# Mutating an antibody against a DUF4258 protein

The target is a DUF4258 domain-containing protein from Hyphomicrobiales.

Target sequence: MSNILRRVQTLVRSGDYIVSRHGFRELAADDIVAEEALGGIEAAFVVEEYLESRKEPSVLVLQYDRGGRPIHVMWGVPRNAGRPAILVTAYRPAPERWSNDFKRRLK

Starting antibody Fv, numbered sequentially along each chain: VH: DVQLKQSGPGLVQPSQSLSITCTVSGFSLTDDDVHWVRQSPGKGLEWLGVIHSSGRTFYNAAFISRLTISKDNSKSQVFFKMNSLQANDTGIYYCGRESISTSHDYWGQGTSVTVSS VL: DIQMTQTTSSLSASLGDRVTISCRASQDFSGWLNWYQQKPDGTVKLLIYYTKYLYSGVPSRFSGSGSGTDYSLTISNLEQEDIATYFCQQYTINSDTFGGGTKLEIK

A model of the two together, with the target as the first chain:
């Protein structure tokens, strides 16, 4: 299991999370219900990790909504404070940019 | 070293357009969002709009009819254009990078704008 | 439209004092609240995000609290460099609204 995913899951369980304004806008743009983006974290599959960037550590995960449709969710964790977990963005992955299972970036 | 440097005219005639260029360094416009805020004598700070890293824009409803935000990723420039300025549009206009908490963690130096009657 | 009120426009305090700056919303909001410092030269810095989280590099003498419609910024052990105007800001998916500011003076 990914260490950053485990950290995010722990923080979300304890209610120590926020949704970024960028994330709110992207959720609305793709008609993703915030509860579905939050609720799927326990069964989430790690798609990519971004641990070495100048940005805060983050993980892109694959989840499914209640209708079985795929959702990508990006979670970040502040490097120094280790809290809160931050829902940075969420979107419905485009079939032309992702593998059929939505676990790998094409090209 | 994140920096946002602003340029543009300081004096504008009524009903004319304001154009400000925000040139960024220390981050990429393909990675981060840029917000615009103004500070006026009577109204204080007002959020005007944002351009996301994807190029998607969102505007304060009060300004949407006369405000356009655009960018050129290769030049690291964000463009602000507001039409039909009036005296109550006098103020200091800022660009800023969005933090992970959805606020401006780095601000430009500001562009002082006076709309003379 | 949510309005943010900082009823105290100017506040005077002595070095070493504990200072509290208040911010009130016109209604409860599901969004987020930030605190900013604007120095006399016009530079603006983020201090506190999401009511209570200290932004990276901000001295620990700054803290934030509140819920519902009532929010506050506290500066413990006031220093000369804290001469500034302090703004609260609420944000939601579709809007940002700033308080009118509280100018802090030392003496």
């Amino acid at each position: 299991m990914s260490n950053i995913l485990r950290r995010v899951q722990t923080l979300v369980r304890s209610g120590d999370y926020i949704v970024s304004r960028h994330g709110f806008r992207e959720l609305a743009a793709d008609d993703i219900v915030a509860e579905e983006a939050l609720g799927g974290i326990e069964a989430a599959f790690v798609v990519e990790e971004y641990l070495e960037s100048r940005k805060e550590p983050s993980v892109l995960v694959l989840q499914y909504d209640r209708g079985g449709r795929p959702i990508h969710v990006m979670w970040g964790v502040p490097r120094n404070a280790g809290r809160p977990a931050i829902l940075v963005t969420a979107y419905r992955p485009a079939p032309e940019r992702w593998s059929n299972d939505f676990k790998r970036r094409l090209k | 070293d994140v920096q946002l440097k602003q340029s543009g005219p300081g004096l504008v005639q009524p009903s004319q357009s304001l154009s400000i260029t925000c040139t960024v360094s220390g981050f990429s416009l393909t990675d981060d969002d840029v917000h615009w805020v103004r500070q006026s004598p009577g109204k204080g700070l007002e959020w005007l709009g944002v351009i996301h890293s994807s190029g998607r824009t969102f505007y304060n409803a009060a300004f949407i009819s006369r405000l356009t935000i655009s960018k050129d990723n290769s030049k690291s420039q964000v463009f602000f254009k507001m039409n039909s300025l009036q005296a109550n549009d006098t103020g200091i206009y800022y660009c800023g990078r969005e933090s992970i908490s959805t606020s401006h963690d780095y601000w430009g130096q500001g562009t002082s704008v006076t709309v003379s009657s | 439209d949510i309005q943010m009120t900082q009823t105290t426009s100017s506040l005077s305090a002595s070095l070493g004092d504990r200072v509290t700056i208040s911010c009130r919303a016109s209604q409860d909001f599901s969004g987020w609240l930030n605190w900013y410092q604007q120095k006399p030269d016009g530079t603006v810095k983020l201090l506190i995000y999401y009511t209570k989280y200290l932004y990276s590099g901000v001295p620990s003498r700054f803290s934030g609290s509140g819920s519902g419609t009532d929010y506050s910024l506290t500066i413990s052990n006031l220093e000369q460099e804290d001469i500034a105007t302090y703004f609260c800001q609420q944000y939601t998916i579709n809007s940002d609204t700033f308080g009118g500011g509280t100018k802090l003076e030392i003496k």

All structures and changes in binding here are predictions, not measurements.

## The target's helix and the I18 strand

H:H52, in CDR-H2, hydrogen-bonds to the target's H22 and E26 and lies against H22 and R25 (H: and L: mark the antibody's heavy and light chains; target residues have no prefix). Is the H:H52→L variant predicted to be a poorer binder than the running best, here the starting design?

Result: No, a better one, and it becomes the running best. Leucine keeps only the R25 contact. The antibody shifts, losing its hold on K55 while H:S101 reaches I86 and L:W32 reaches R21. A compact nonpolar side chain may suit R25's hydrocarbon stem, though the shift could matter as much.

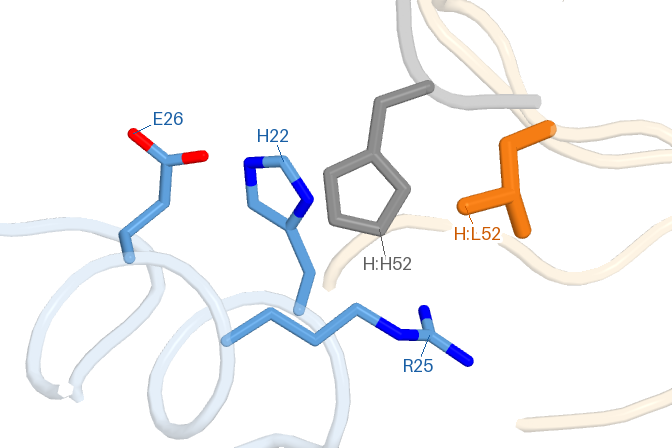
H:H52→L beside H22, R25 and E26, with the old side chain gray, the new one orange and target residues blue. Only one of the repeated predictions is pictured each time, with dashes for its possible hydrogen bonds; the text counts only contacts that most of the models share.

L:I93, in CDR-L3, touches F24 and R25 and makes a backbone hydrogen bond to R25. What would you expect L:I93→L to do to binding, if anything?

Result: Probably nothing, so isoleucine stays. Leucine keeps the R25 interactions and lets go of F24, suggesting that this F24 contact is dispensable.

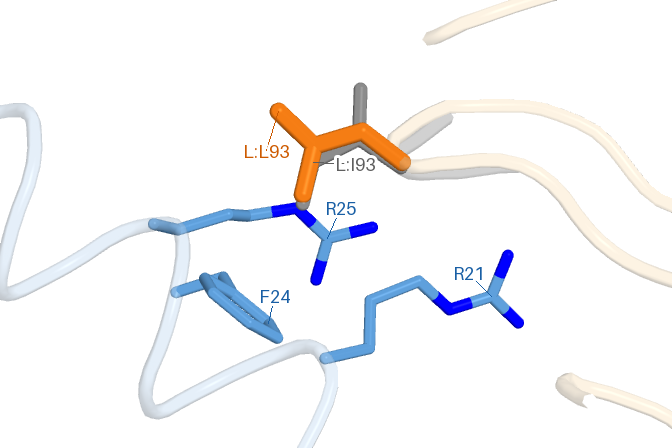
L:I93→L near R21, F24 and R25.

L:Y53, in CDR-L2, hydrogen-bonds to D16 and rests on I18, R83 and P84. Is predicted binding impaired by L:Y53→F?

Result: Yes, severely, and tyrosine stays. Phenylalanine still meets R83 and P84 but loses D16 and I18. The hydroxyl probably anchors the ring through its bond to D16.

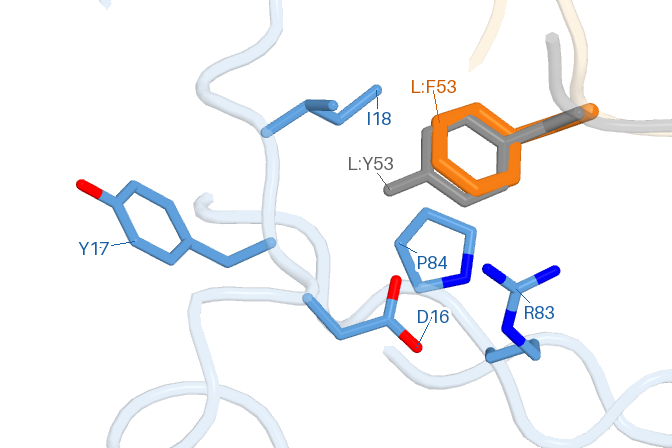
L:Y53→F among D16, I18, R83 and P84.

## Heavy-chain CDR3

H:I100 makes a backbone hydrogen bond to S20 and touches H22 and V88. Is the H:I100→R variant predicted to bind more poorly than the running best?

Result: No, it binds better in the model and is carried forward. Arginine keeps S20 and H22 but gives up V88, so the contacts do not explain the gain.

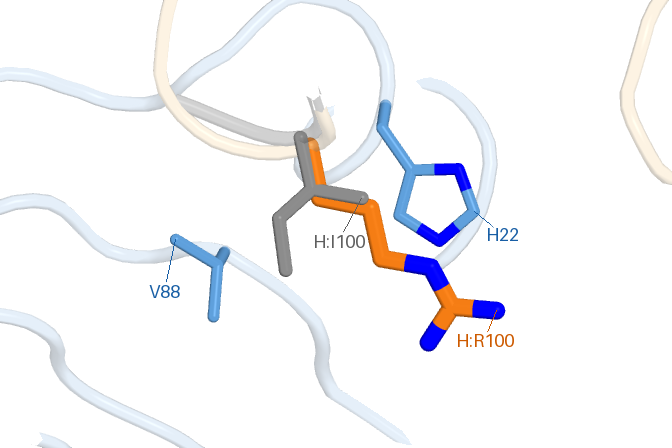
H:I100→R beside H22 and V88.

Next door, H:S101 touches I86. How would you expect H:S101→M to affect binding?

Result: Probably hardly at all, so serine stays. Methionine extends to E56, G76, V77, P78 and V88 as well as I86, while L:Y53 slips off I18. There is evidently room here, but filling it brings no predicted net gain.

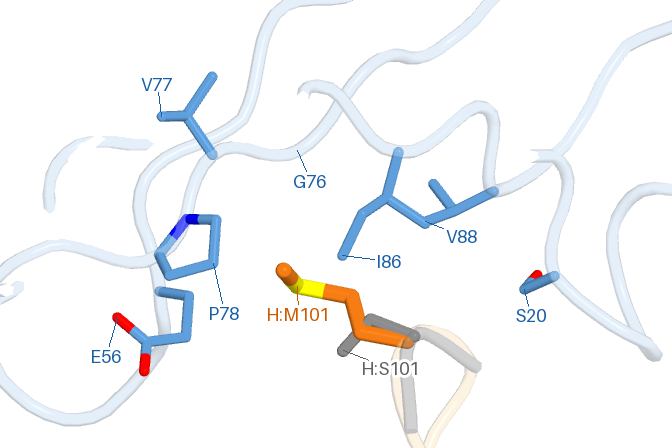
H:S101→M among E56, P78, I86 and V88.

## Light-chain CDR3 and the loops around it

H:D33, in CDR-H1, forms a salt bridge with R25, the framework residue L:Y49 lies on I18, and L:I93 holds F24 and R25. Is predicted binding impaired by combining H:D33→S, L:Y49→G and L:I93→F?

Result: Yes, greatly, and all are discarded. Serine only grazes H22, glycine makes no lasting contact, and phenylalanine trades R25 for A28 while keeping F24. The antibody shifts and L:Y53 loses D16. A looser grip on R25 and I18 is a plausible cause, but no single mutation can be blamed.

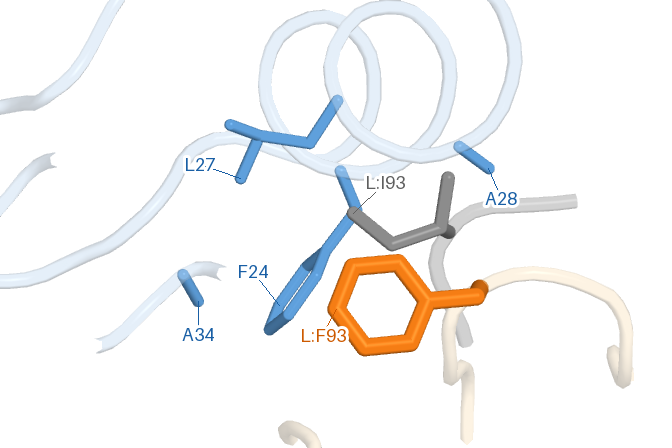
L:I93→F near F24, L27 and A28, with the old binder laid onto the new pose.

L:D96 forms a salt bridge with R21. Is the L:D96→Q variant predicted to be a poorer binder than the running best?

Result: Yes, far poorer, so aspartate stays. Neutral glutamine finds no stable partner. H:E98 also switches its salt bridge from R21 to R25, and L:T92 loses its backbone bond to R21. The negative charge seems to organize a whole network around this arginine.

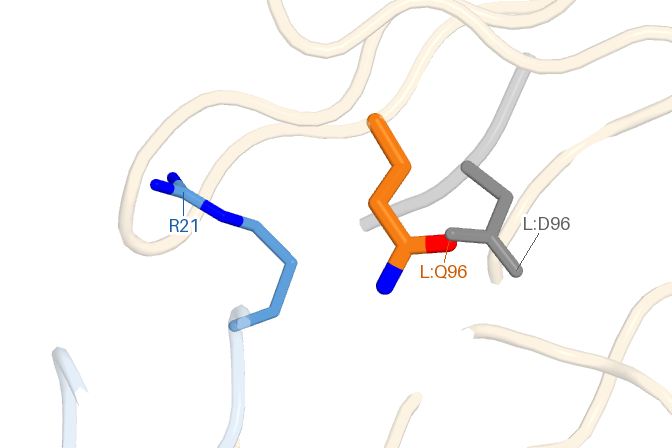
L:D96→Q beside R21.

L:Y91 lies against the same R21. What would you expect L:Y91→D to do to the strength of binding?

Result: Probably weaken it greatly, so it is rejected. The model cannot place the antibody reliably. Although aspartate complements arginine's charge, this position likely needs nonpolar bulk, and another acid may clash with the charges of L:D96 and H:E98.

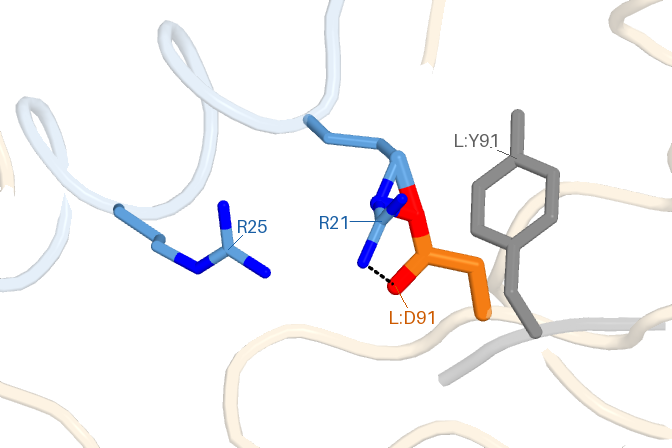
L:Y91→D near R21 and R25.

H:E98, in CDR-H3, forms a salt bridge with R21, L:Y53 spans D16, I18, R83 and P84, and L:Y91 flanks R21. Is predicted binding impaired by H:E98→L, L:Y53→Q and L:Y91→K together?

Result: Yes, badly, and none is kept. No dependable pose emerges. Removing an acid and adding a base beside R21 plausibly repels it, and the ring at L:Y53 is gone too, but these effects cannot be separated.

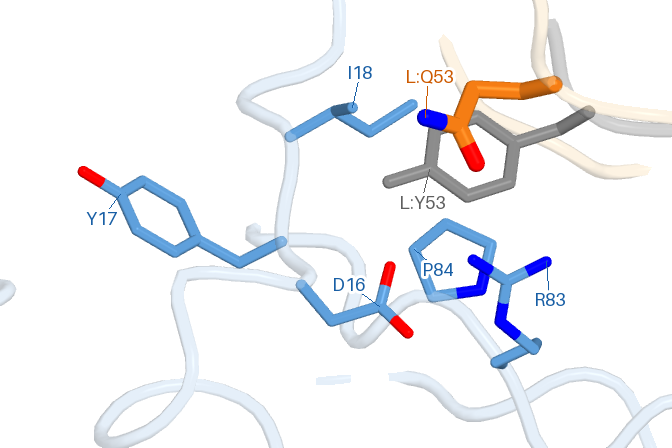
L:Y53→Q near D16, I18, R83 and P84, with the variant laid onto the earlier design's pose.

L:T92 makes a backbone hydrogen bond to R21. Is the L:T92→S variant predicted to be a poorer binder than the running best?

Result: No, an equivalent one, and threonine stays. The bond survives, and threonine's methyl group appears to add little.

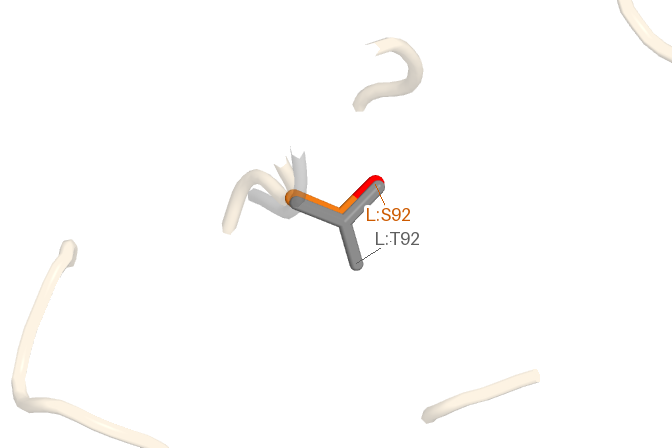
L:T92→S, with no target residue close enough to be drawn.

H:H104, in CDR-H3, brushes R21, while L:S95 makes a backbone hydrogen bond to it and L:D96 a salt bridge. What would you expect from H:H104→A, L:S95→Y and L:D96→G together?

Result: Probably much weaker binding, so all are dropped. None of the new residues keeps hold of the target. Losing the aspartate could suffice, judging by L:D96→Q, though the others may contribute.

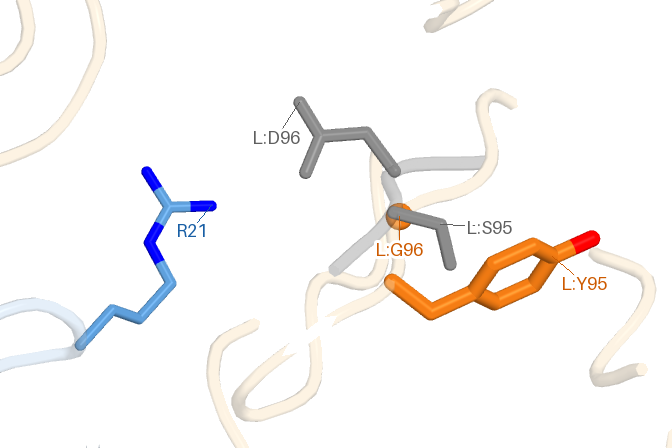
L:S95→Y and L:D96→G beside R21.

## The I18 patch and the heavy-chain loops

H:S101 touches I86, L:Y50 in CDR-L2 lies on I18, and L:S95 bonds to R21. Is predicted binding impaired by H:S101→D, L:Y50→P and L:S95→P?

Result: Yes, sharply, and the running best stands. Aspartate sits against the like-charged E56, the proline in CDR-L2 still meets I18, and the one in CDR-L3 loses R21. The antibody shifts and H:D33 loses its salt bridge to R25. Charge repulsion and proline's constraint on the backbone are both possible causes.

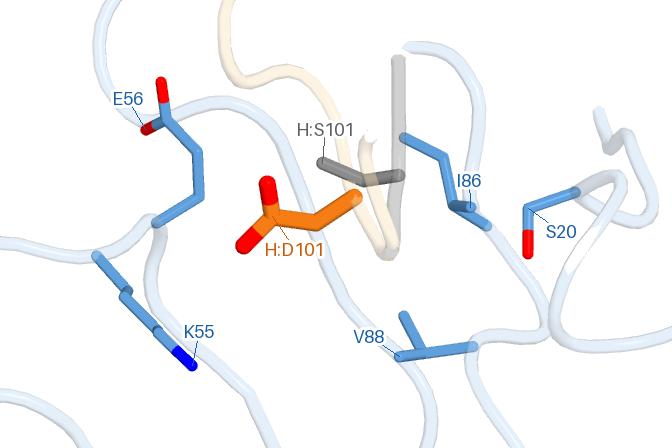
H:S101→D near K55, E56, I86 and V88.

H:H104 skims R21, L:Y50 covers I18, and L:Y53 meets both I18 and D16. Is the variant with H:H104→R, L:Y50→D and L:Y53→E predicted to bind more poorly than the running best?

Result: Yes, far more poorly, and it is set aside. Its placement is too uncertain to read contacts from. Acids likely suit neither hydrophobic I18 nor acidic D16, and the added arginine may repel R21.

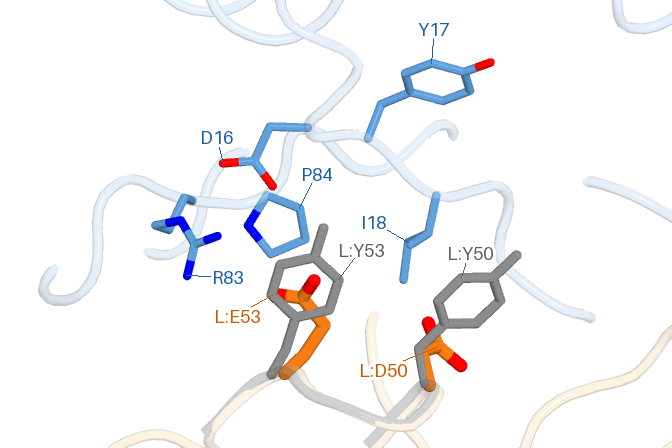
L:Y53→E and L:Y50→D near D16, I18 and R83, with the variant laid onto the earlier design's pose.

H:G26, in CDR-H1, has no lasting contact with the target. What would you expect H:G26→V to do to binding, if anything?

Result: Probably nothing, so glycine stays. Valine just reaches R54, apparently too marginal a contact to matter.

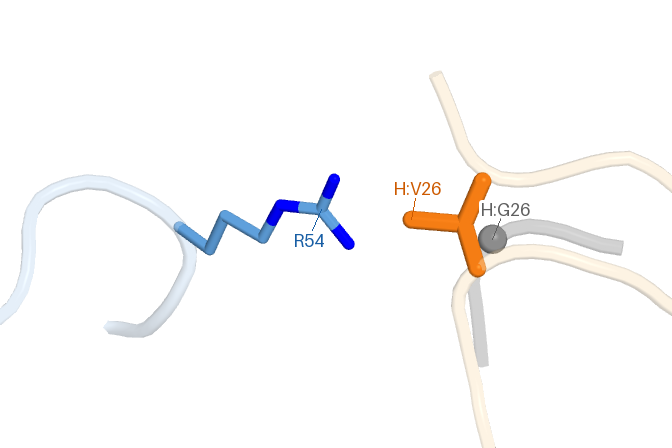
H:G26→V near R54.

H:D31, in CDR-H1, forms a salt bridge with K55, and H:E98 one with R21, while H:R100 meets S20 and H22. Is predicted binding impaired by H:D31→V, H:E98→Y and H:R100→F?

Result: Yes, heavily, and none is carried forward. The model finds no convincing arrangement. Removing the acidic partners of K55 and R21 is a likely cause, though no mutation is tested alone.

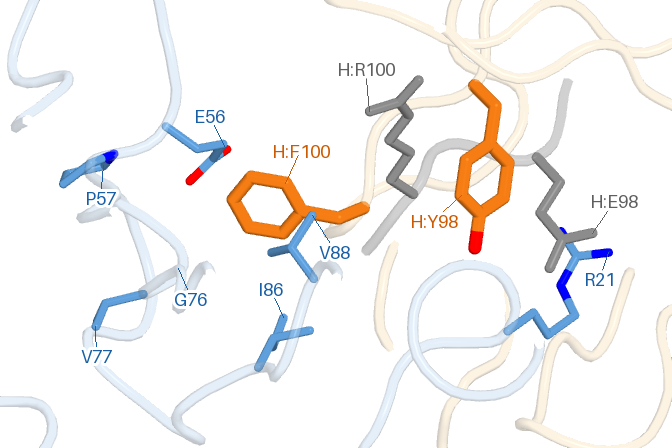
H:R100→F and H:E98→Y near R21, E56, I86 and V88.

## The CDR2 loops and the helix face

H:S53, in CDR-H2, makes no stable contact, L:Y50 lies on I18, and L:Y91 lies on R21. Is the variant with H:S53→Y, L:Y50→H and L:Y91→M predicted to be a poorer binder than the running best?

Result: No, a better one, and it becomes the running best. The new tyrosine reaches H22, while histidine and methionine preserve the I18 and R21 contacts. L:W32 leaves R21 and F24 for I18 and S20 and hydrogen-bonds to the V19 backbone. The added ring and the resettled tryptophan may both help, but the credit cannot be divided.

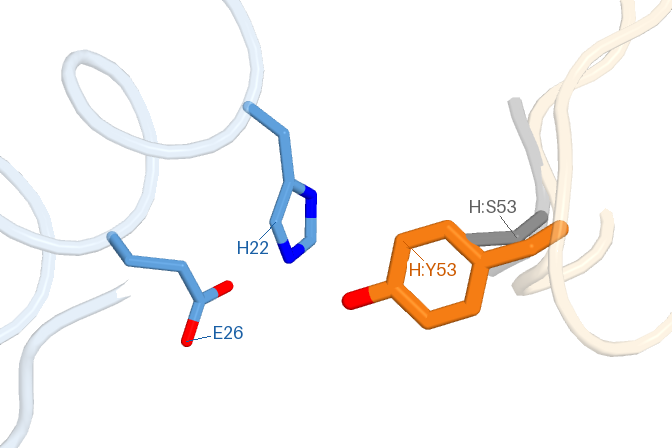
H:S53→Y beside H22 and E26.

H:L52 rests against R25. How would you expect H:L52→W to affect binding?

Result: Probably weaken it greatly, so leucine stays. Tryptophan still touches R25, but L:N94 loses its hydrogen bond to that arginine. The large ring may disturb R25 where leucine fits beside it.

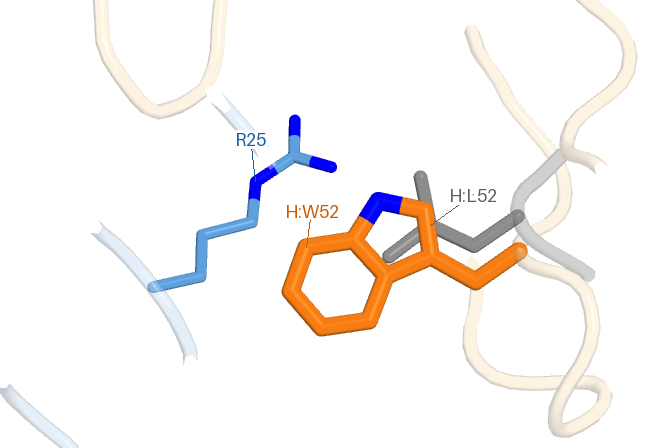
H:L52→W beside R25.

## What this target wants from a binder

The best design overall carries H:H52→L, H:S53→Y, H:I100→R, L:Y50→H and L:Y91→M. It is predicted to bind far better than the starting design, with a confidently modelled interface.

Final sequence: VH: DVQLKQSGPGLVQPSQSLSITCTVSGFSLTDDDVHWVRQSPGKGLEWLGVILYSGRTFYNAAFISRLTISKDNSKSQVFFKMNSLQANDTGIYYCGRESRSTSHDYWGQGTSVTVSS VL: DIQMTQTTSSLSASLGDRVTISCRASQDFSGWLNWYQQKPDGTVKLLIYHTKYLYSGVPSRFSGSGSGTDYSLTISNLEQEDIATYFCQQMTINSDTFGGGTKLEIK

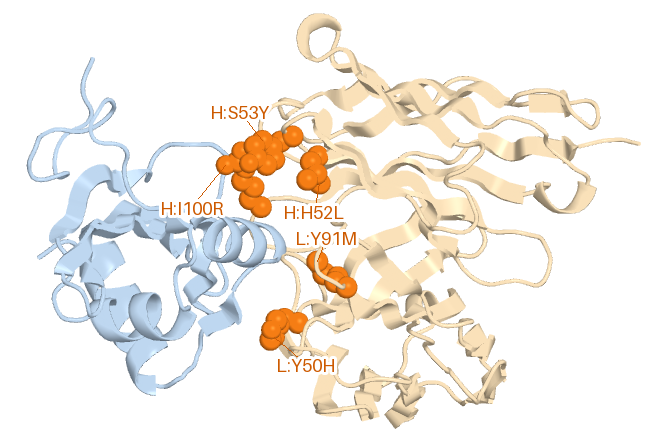
The whole final complex, with the target pale blue, the binder pale orange and side chains that differ from the start as orange spheres.

The predictions favor surrounding the helix arginines with both acids and nonpolar surface. R21 pairs with L:D96 and, less directly tested, H:E98. It also takes backbone bonds from L:T92 and L:S95 and suits uncharged bulk such as L:M91. R25 pairs with H:D33, bonds to L:I93 and L:N94, and prefers the compact H:L52 to histidine or tryptophan.

Along the strand, the predictions favor rings over I18, supplied by L:W32, L:Y49, L:H50 and L:Y53, with the hydroxyl of L:Y53 reaching D16. H:R100, favored over isoleucine for unclear reasons, and H:Y53 cover H22.

They argue against neutralizing L:D96, removing the hydroxyl of L:Y53, placing a charge at light position 91 or enlarging H:L52 to tryptophan. Acids facing I18 or E56 and prolines in the light-chain loops are also suspect, though tested only in combination. Extra contacts from H:S101→M or H:G26→V offer no predicted benefit.